Q: An arginine sits in a loop beside a row of mostly hydrophobic strand residues on the target, flagellar protein FlbD from Lichenibacterium. How does the starting nanobody meet that surface?

The target sequence is: MRFLRLTQANTGVTIHVNMDQVVVIAPNKTGGAVLLTTAVDKDAARIVPVKETPQEVVAMLDAGAKPAG

The starting nanobody is: QVQLVESGGGLVQAGASLRLSCAASGSISSDSILLLGWYRQAPGKQRELVAAIAGRGDKSNYADSVKGRFTISRDRAKNMVYLQMNSLKPEDTAVYYCNFIIWRGGEPQESWGQGTQVTVSS

This is the structural model for those sequences.
Amino acid sequence: MRFLRLTQANTGVTIHVNMDQVVVIAPNKTGGAVLLTTAVDKDAARIVPVKETPQEVVAMLDAGAKPAG
Amino acid sequence: QVQLVESGGGLVQAGASLRLSCAASGSISSDSILLLGWYRQAPGKQRELVAAIAGRGDKSNYADSVKGRFTISRDRAKNMVYLQMNSLKPEDTAVYYCNFIIWRGGEPQESWGQGTQVTVSS
Repeated sequence: MRFLRLTQANTGVTIHVNMDQVVVIAPNKTGGAVLLTTAVDKDAARIVPVKETPQEVVAMLDAGAKPAG
Repeated sequence: QVQLVESGGGLVQAGASLRLSCAASGSISSDSILLLGWYRQAPGKQRELVAAIAGRGDKSNYADSVKGRFTISRDRAKNMVYLQMNSLKPEDTAVYYCNFIIWRGGEPQESWGQGTQVTVSS
């Protein structure tokens, strides 16, 4: 289970997103990215706009997926 | 314009099974449907997400209350989503709504059905 610390687009609040549940990472029209998730928890959002760009999100995932070094 | 129509609801006894179907109509590519789900709303309660499935059909997730009993699936060729509901309990009584998230105009757009009633008697 991999969580990324991302920045919610509208509030600037740090959120933790379970990247195992993310099925789409797309550019947001206003900058940053939009994540679509299969999250079903009561308070979980399925459309998650963040300030990080798709390239930044993918880079964060790649860093977490690689062995140290 | 995407229109969603649910079917398959009804009145059943506890322990029975039902299969809900949701069809998308209108001019839409199956590749543009990115996320599909089933919600339910019981009287006096908030609408809750019951199950979700990726448009590709490779990832799904379920609310804890239905895990092991409900199965979401998708027919990409027909732009349909299904919910197989086994071992139904009275607490599953609710109006069930399907939801598609469609990528259109560079942004995600939600489409909702009108709902189908499921009633489970003890």

A: Every structure here is computed, and each swap's effect is inferred from how a prediction rates the interface, with nothing measured. Numbering runs sequentially along each chain, without an antibody scheme.

The arginine is target Arg46, which hydrogen-bonds to binder Tyr39 and Asn99. Around it, CDR3 rests on target Ala26, Val34, Leu36 and Ile47, CDR1 on Val24, Leu36 and Thr37, and CDR2 on Val23, Thr38 and Val40. Each trial alters the parent sequence, meaning the best design so far.

Q: What happens on changing binder lysine 59 to isoleucine?

A: Computed binding is essentially unchanged, so the parent sequence stays. In CDR2, Lys59 lies against target Val23 and hydrogen-bonds to the Asp20 backbone. Isoleucine only grazes Val23, but the binder shifts and its Leu35 picks up that valine, which may offset the loss.

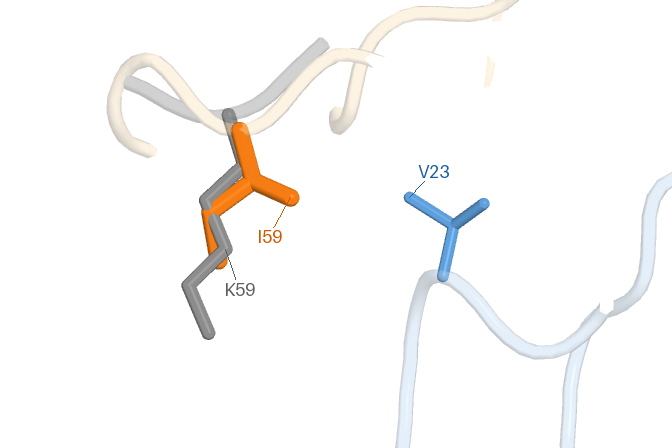
Lysine 59 to isoleucine beside target Val23, with the old side chain gray, the new one orange and target residues blue. Each close-up shows one of several predicted models, with close polar atoms joined by dashes; some don't hold up in repeat predictions, and the text doesn't count them.

Q: And binder leucine 36 to proline, in CDR1?

A: The calculation strongly disfavors it. This leucine only brushes target Arg46, yet the variant has no reliable placement. Proline restricts the backbone and lacks an amide hydrogen, so it may distort the nanobody itself.

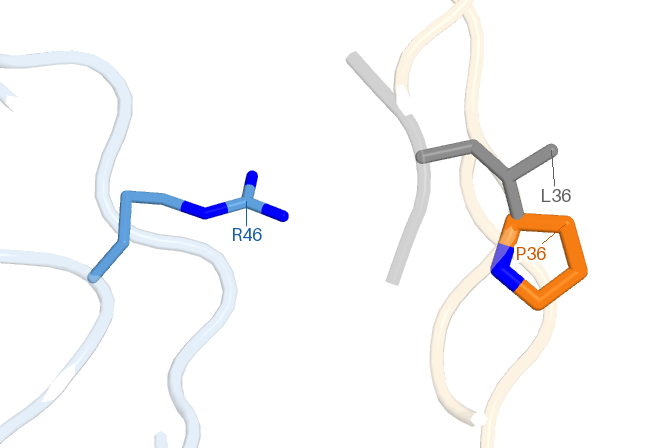
Binder leucine 36 to proline, with target Arg46.

Q: What about asparagine 61 to methionine, in CDR2?

A: This swap is predicted to boost binding and enters the parent sequence. Asn61 touches target Thr38 and Val40 and hydrogen-bonds to the Thr38 backbone. Methionine gives up that bond and stretches across Gln21, Val23 and Thr38. The binder resettles, bringing its Tyr39 onto target Thr38 and Val40. A long, flexible, nonpolar side chain seems to suit this patch.

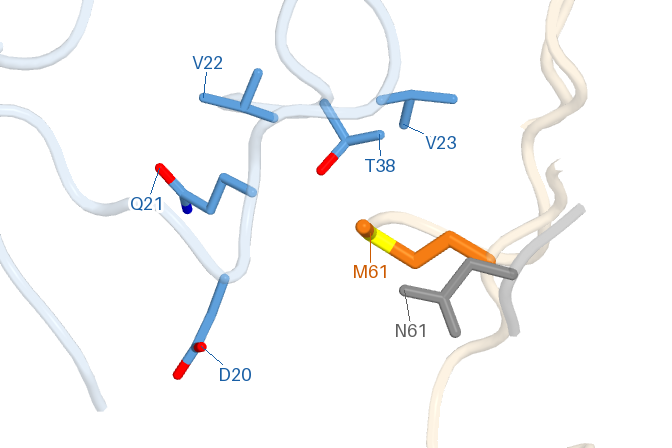
Asparagine 61 to methionine, with target Gln21, Val23 and Thr38.

Q: How does proline 108 to phenylalanine fare in CDR3?

A: Computed binding goes down, and proline stays. Pro108 sits on target Val34 and Ile47. Phenylalanine keeps both and adds target Leu36, but binder Tyr39 no longer leans on Arg46. That loss may outweigh the extra hydrophobic contact.

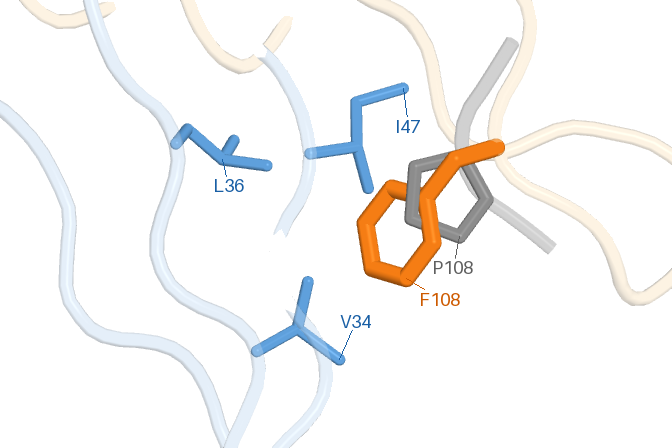
Proline 108 to phenylalanine, with target Val34, Leu36 and Ile47.

Q: What does isoleucine 101 to serine do in the same loop?

A: It makes a far poorer predicted binder. Ile101 covers target Leu36 and Ile47, whereas serine yields no dependable complex. A small polar group is probably a bad match for those greasy side chains.

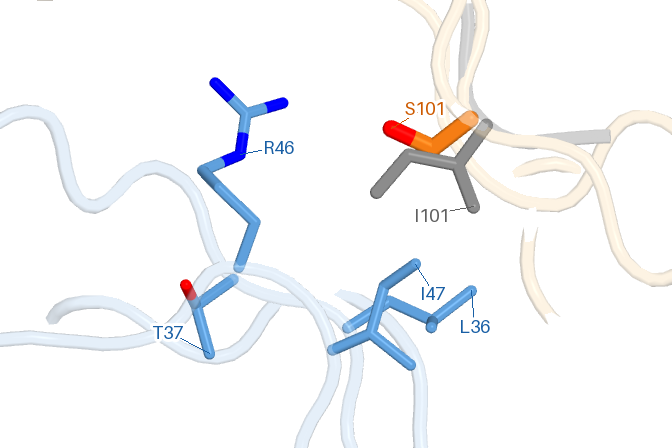
Isoleucine 101 to serine, overlaid on the earlier pose, with target Leu36, Thr37, Arg46 and Ile47.

Q: And glutamate 110 to phenylalanine, further along CDR3?

A: The modelled interface deteriorates sharply. In the parent sequence, Glu110 now lies against target Arg46 and forms a salt bridge with it. The variant cannot be placed with confidence, plausibly because an uncharged ring cannot replace that charge pairing.

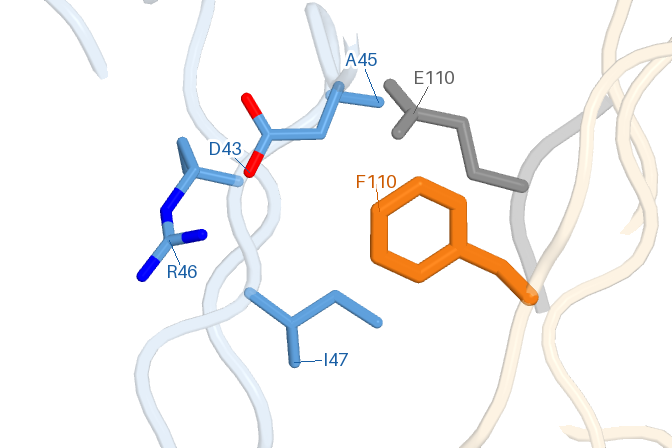
Glutamate 110 to phenylalanine, with target Asp43, Ala45, Arg46 and Ile47.

Q: Back in CDR2, what comes of alanine 54 to isoleucine?

A: It is predicted to diminish binding greatly. Ala54 just reaches target Val23 and Val24, and with isoleucine no convincing arrangement emerges. Although the neighbors are hydrophobic, there may be no room for a branched side chain.

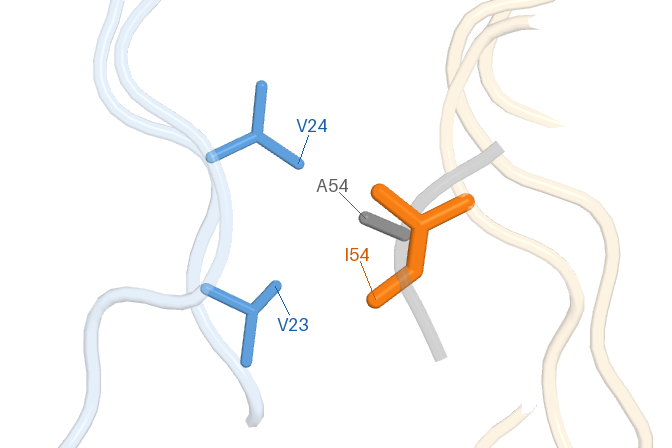
Alanine 54 to isoleucine, with target Val23 and Val24.

Q: What about leucine 35 to glutamate, in CDR1?

A: Computed binding falls steeply. Leu35 nestles among target Val23, Val24 and Leu36, while the glutamate variant has no trustworthy position. Burying a charge against nonpolar residues is the likely cost.

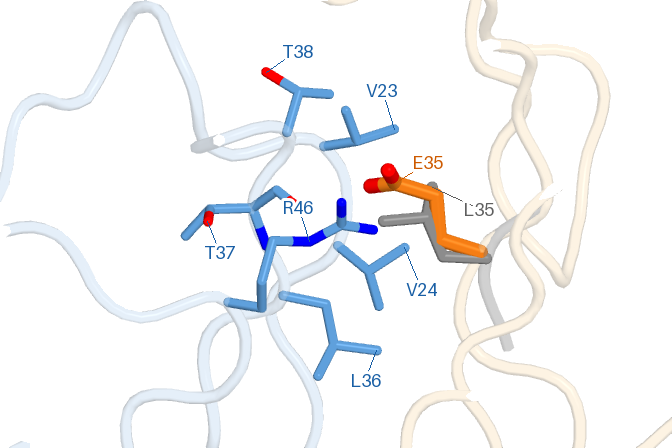
Leucine 35 to glutamate, overlaid on the earlier pose, with target residues including Val23, Val24 and Leu36.

Q: How does the trial of lysine 59 to aspartate turn out?

A: It is heavily disfavored by the calculation. Lys59 rests on target Val23, and aspartate leaves the binding geometry uncertain. Since isoleucine is tolerated in the starting design, positive charge seems dispensable. More likely, a short acidic group is unwelcome beside the valine and near target Asp20.

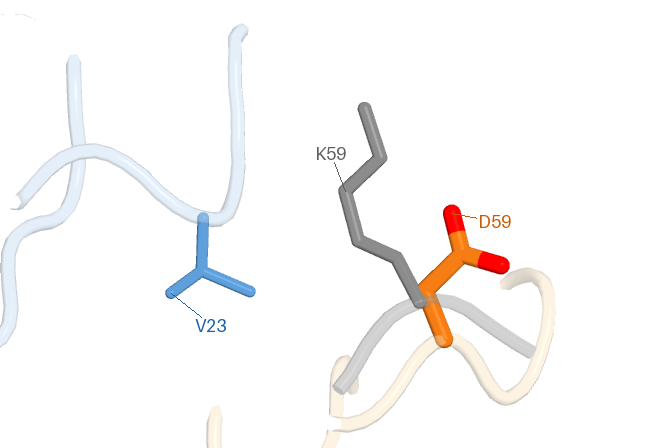
Lysine 59 to aspartate, overlaid on the earlier pose, with target Val23.

Q: And asparagine 99 to aspartate, in CDR3?

A: The result is a much poorer predicted binder. Asn99 hydrogen-bonds to target Arg46, and aspartate might seem an even better partner, but it gives no credible complex. The contacts do not explain this. One possibility is that a second acid is costly to bury when binder Glu110 already pairs with the arginine.

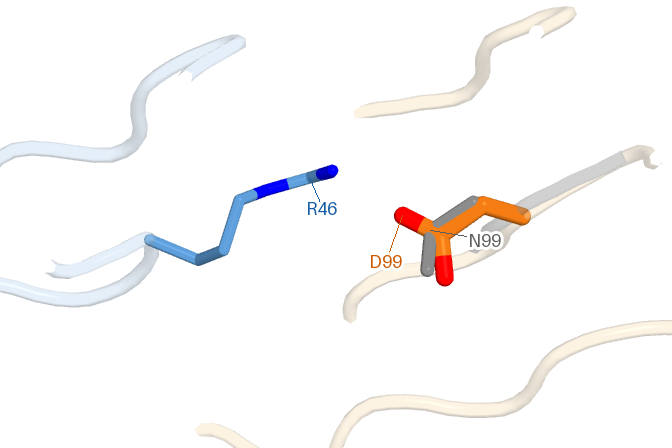
Asparagine 99 to aspartate, overlaid on the earlier pose, with target Arg46.

Q: What follows from glycine 106 to glutamate, also in CDR3?

A: The modelled interface improves, and Glu106 joins Met61 in the parent sequence. Either residue only skims target Lys29, but the backbone of neighboring binder Gly105 gains a hydrogen bond to that lysine. Glutamate may steady the loop or offer loose electrostatic attraction, though no salt bridge appears.

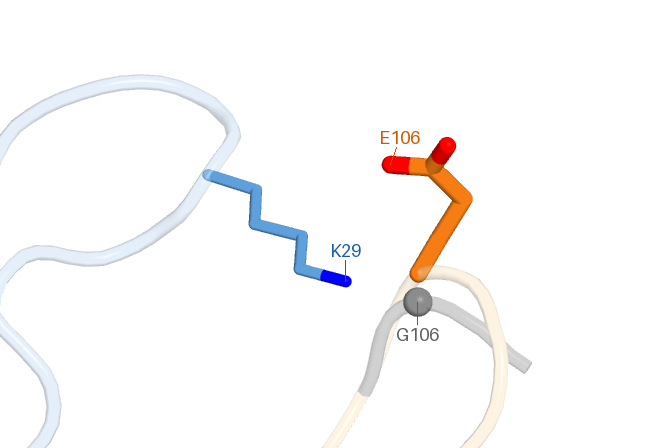
Glycine 106 to glutamate, with target Lys29.

Q: What about leucine 35 to isoleucine?

A: This is predicted to diminish binding severely. Leucine touches target Val23, Val24 and Leu36, and isoleucine trades Val23 for Ala26. The binder moves, and its framework residues Tyr39 and Leu49 lose target Val40 and Thr38, respectively. Taken with the glutamate trial, this suggests that the position needs leucine's shape as well as its hydrophobicity.

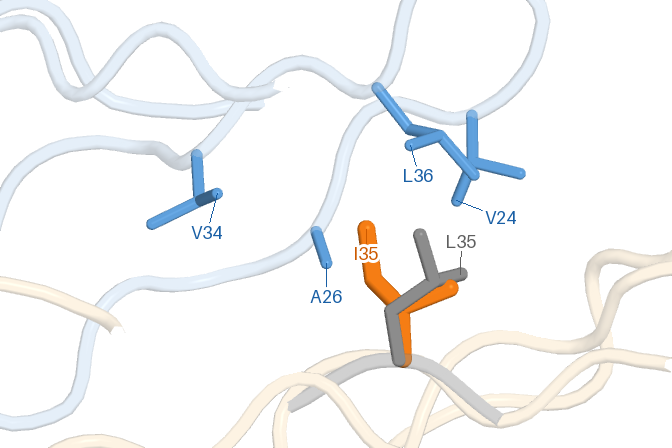
Leucine 35 to isoleucine, with target Val24, Ala26, Val34 and Leu36.

Q: How does glycine 105 to tyrosine fare in CDR3?

A: The modelled interface deteriorates badly. Gly105 bonds through its backbone to target Lys29, and with tyrosine the prediction settles on no clear arrangement. The turn may need glycine's flexibility or small size.

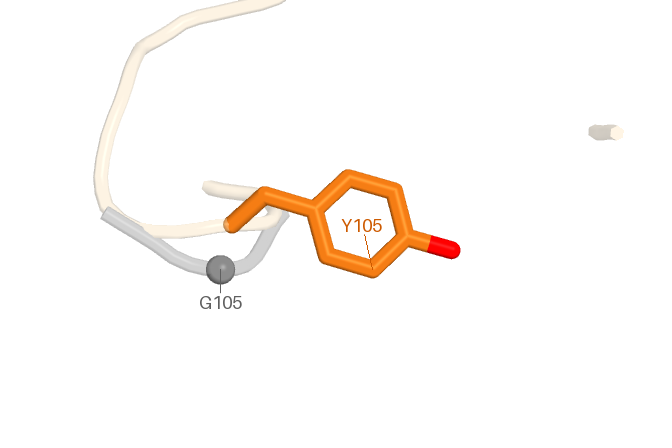
Glycine 105 to tyrosine, overlaid on the earlier pose.

Q: And leucine 34 to histidine, in CDR1?

A: The calculation favors it, so His34 is carried forward. Both side chains rest on target Leu36. Elsewhere, binder Leu35 loses target Val24, and binder Glu110 lies less closely against Arg46 while keeping its salt bridge. Histidine's polarity might suit a partly exposed spot, but the contacts do not account for the gain.

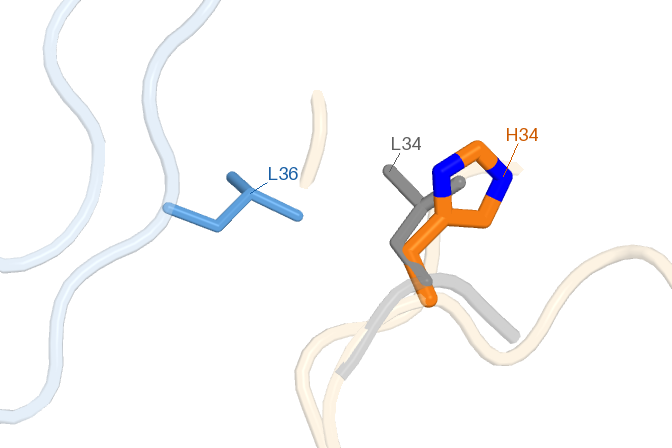
Leucine 34 to histidine, with target Leu36.

Q: What does proline 108 to phenylalanine do in this parent sequence?

A: Computed binding holds about level, and proline is retained. Pro108 now touches only target Ile47, while phenylalanine also reaches Ala26, Val34 and Leu36. However, binder Trp103 loses target Val34, and Gly105 loses its bond to Lys29. In both trials of this swap, the ring seems to gain contacts at other residues' expense.

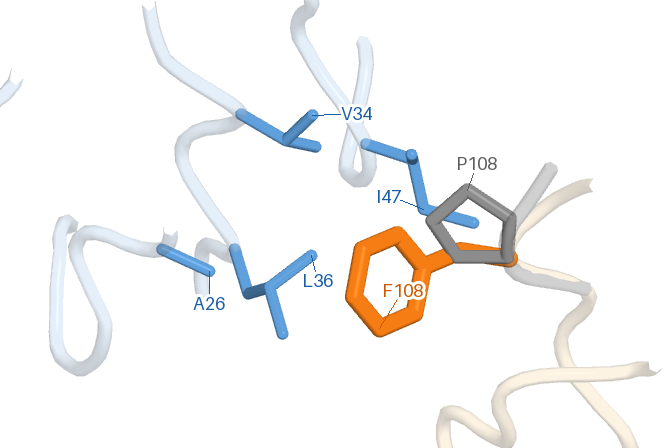
Proline 108 to phenylalanine, with target Ala26, Val34, Leu36 and Ile47.

Q: What about arginine 104 to lysine, in CDR3?

A: It gives a poorer predicted binder. Arg104 lightly touches target Lys29, whereas lysine makes no consistent target contact, and binder Trp103 comes away from Lys29. The charge is the same, so arginine's shape or hydrogen bonding may help position the loop.

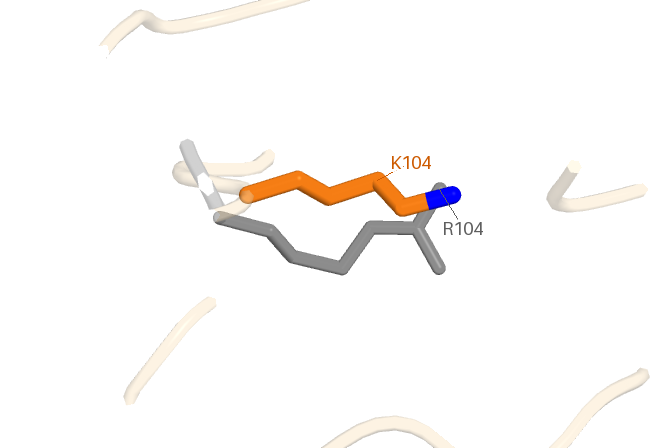
Arginine 104 to lysine on the binder.

Q: And its neighbor, tryptophan 103 to isoleucine?

A: Computed binding goes down a long way. The broad indole ring spans target Asn28, Lys29 and Val34, while isoleucine scarcely reaches Ala26, Val34 and Leu36. Across the interface, binder Lys59 loses target Val22 and Val23, and Met61 loses Gln21. The tryptophan appears to help seat the whole nanobody.

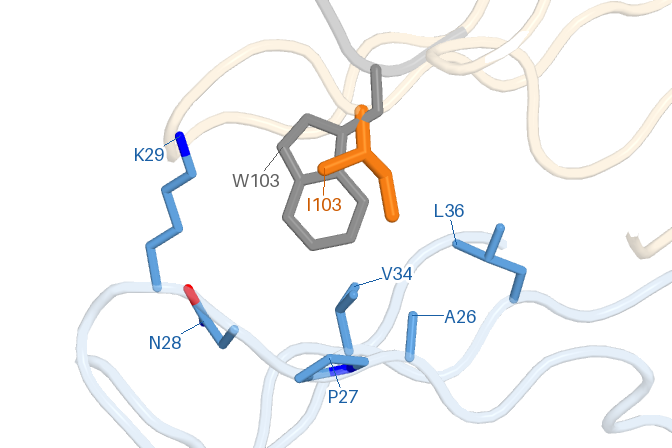
Tryptophan 103 to isoleucine, with target Ala26, Asn28, Lys29, Val34 and Leu36.

Q: What happens with isoleucine 101 to alanine?

A: The swap is strongly disfavored by the calculation. Alanine keeps target Ile47 but no longer reaches target Leu36. Binder His34 also loses that leucine, and CDR2 contacts loosen, although binder Ile33 and Trp103 gain contacts on the patch. Alanine and serine both fare badly, which points to a need for nonpolar bulk.

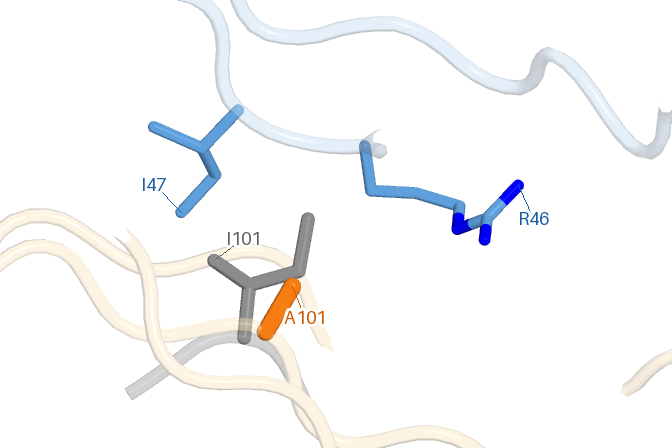
Isoleucine 101 to alanine, with target Arg46 and Ile47.

Q: Which design comes out best overall?

A: The one combining asparagine 61 to methionine, glycine 106 to glutamate and leucine 34 to histidine. It is a far better predicted binder than the start, though confidence in its modelled interface is only moderate.

Its sequence is: QVQLVESGGGLVQAGASLRLSCAASGSISSDSIHLLGWYRQAPGKQRELVAAIAGRGDKSMYADSVKGRFTISRDRAKNMVYLQMNSLKPEDTAVYYCNFIIWRGEEPQESWGQGTQVTVSS

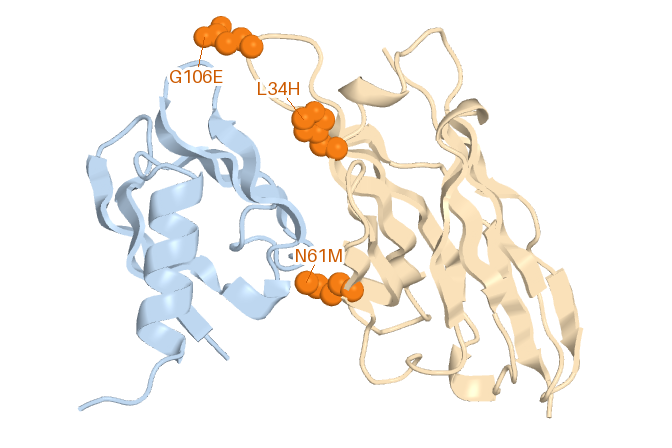
The whole final complex, with the target pale blue, the binder pale orange and side chains that differ from the start as orange spheres.

Q: So what does this target want from a binder?

A: The predictions favor well-fitted nonpolar cover for the target's strands: binder Leu35 on Val23 and Leu36, Ile101 on Leu36 and Ile47, flexible Met61 across Gln21, Val23 and Thr38, and the large ring of Trp103 on Asn28, Lys29 and Val34. Around target Arg46, they favor neutral hydrogen-bonding partners at binder Tyr39 and Asn99, plus the acid of Glu110. Near target Lys29, they prefer a loop of Arg104, Gly105 and Glu106, and at binder position 34, histidine over leucine.

On the binder, they argue against shrinking Ile101 or Trp103, placing acids at 35, 59 or 99, adding bulk at 54 or 105, putting proline at 36, and trading Glu110 for an aromatic ring. Even isoleucine is a poor substitute for Leu35, and phenylalanine at 108 touches more of the target without any predicted gain in binding.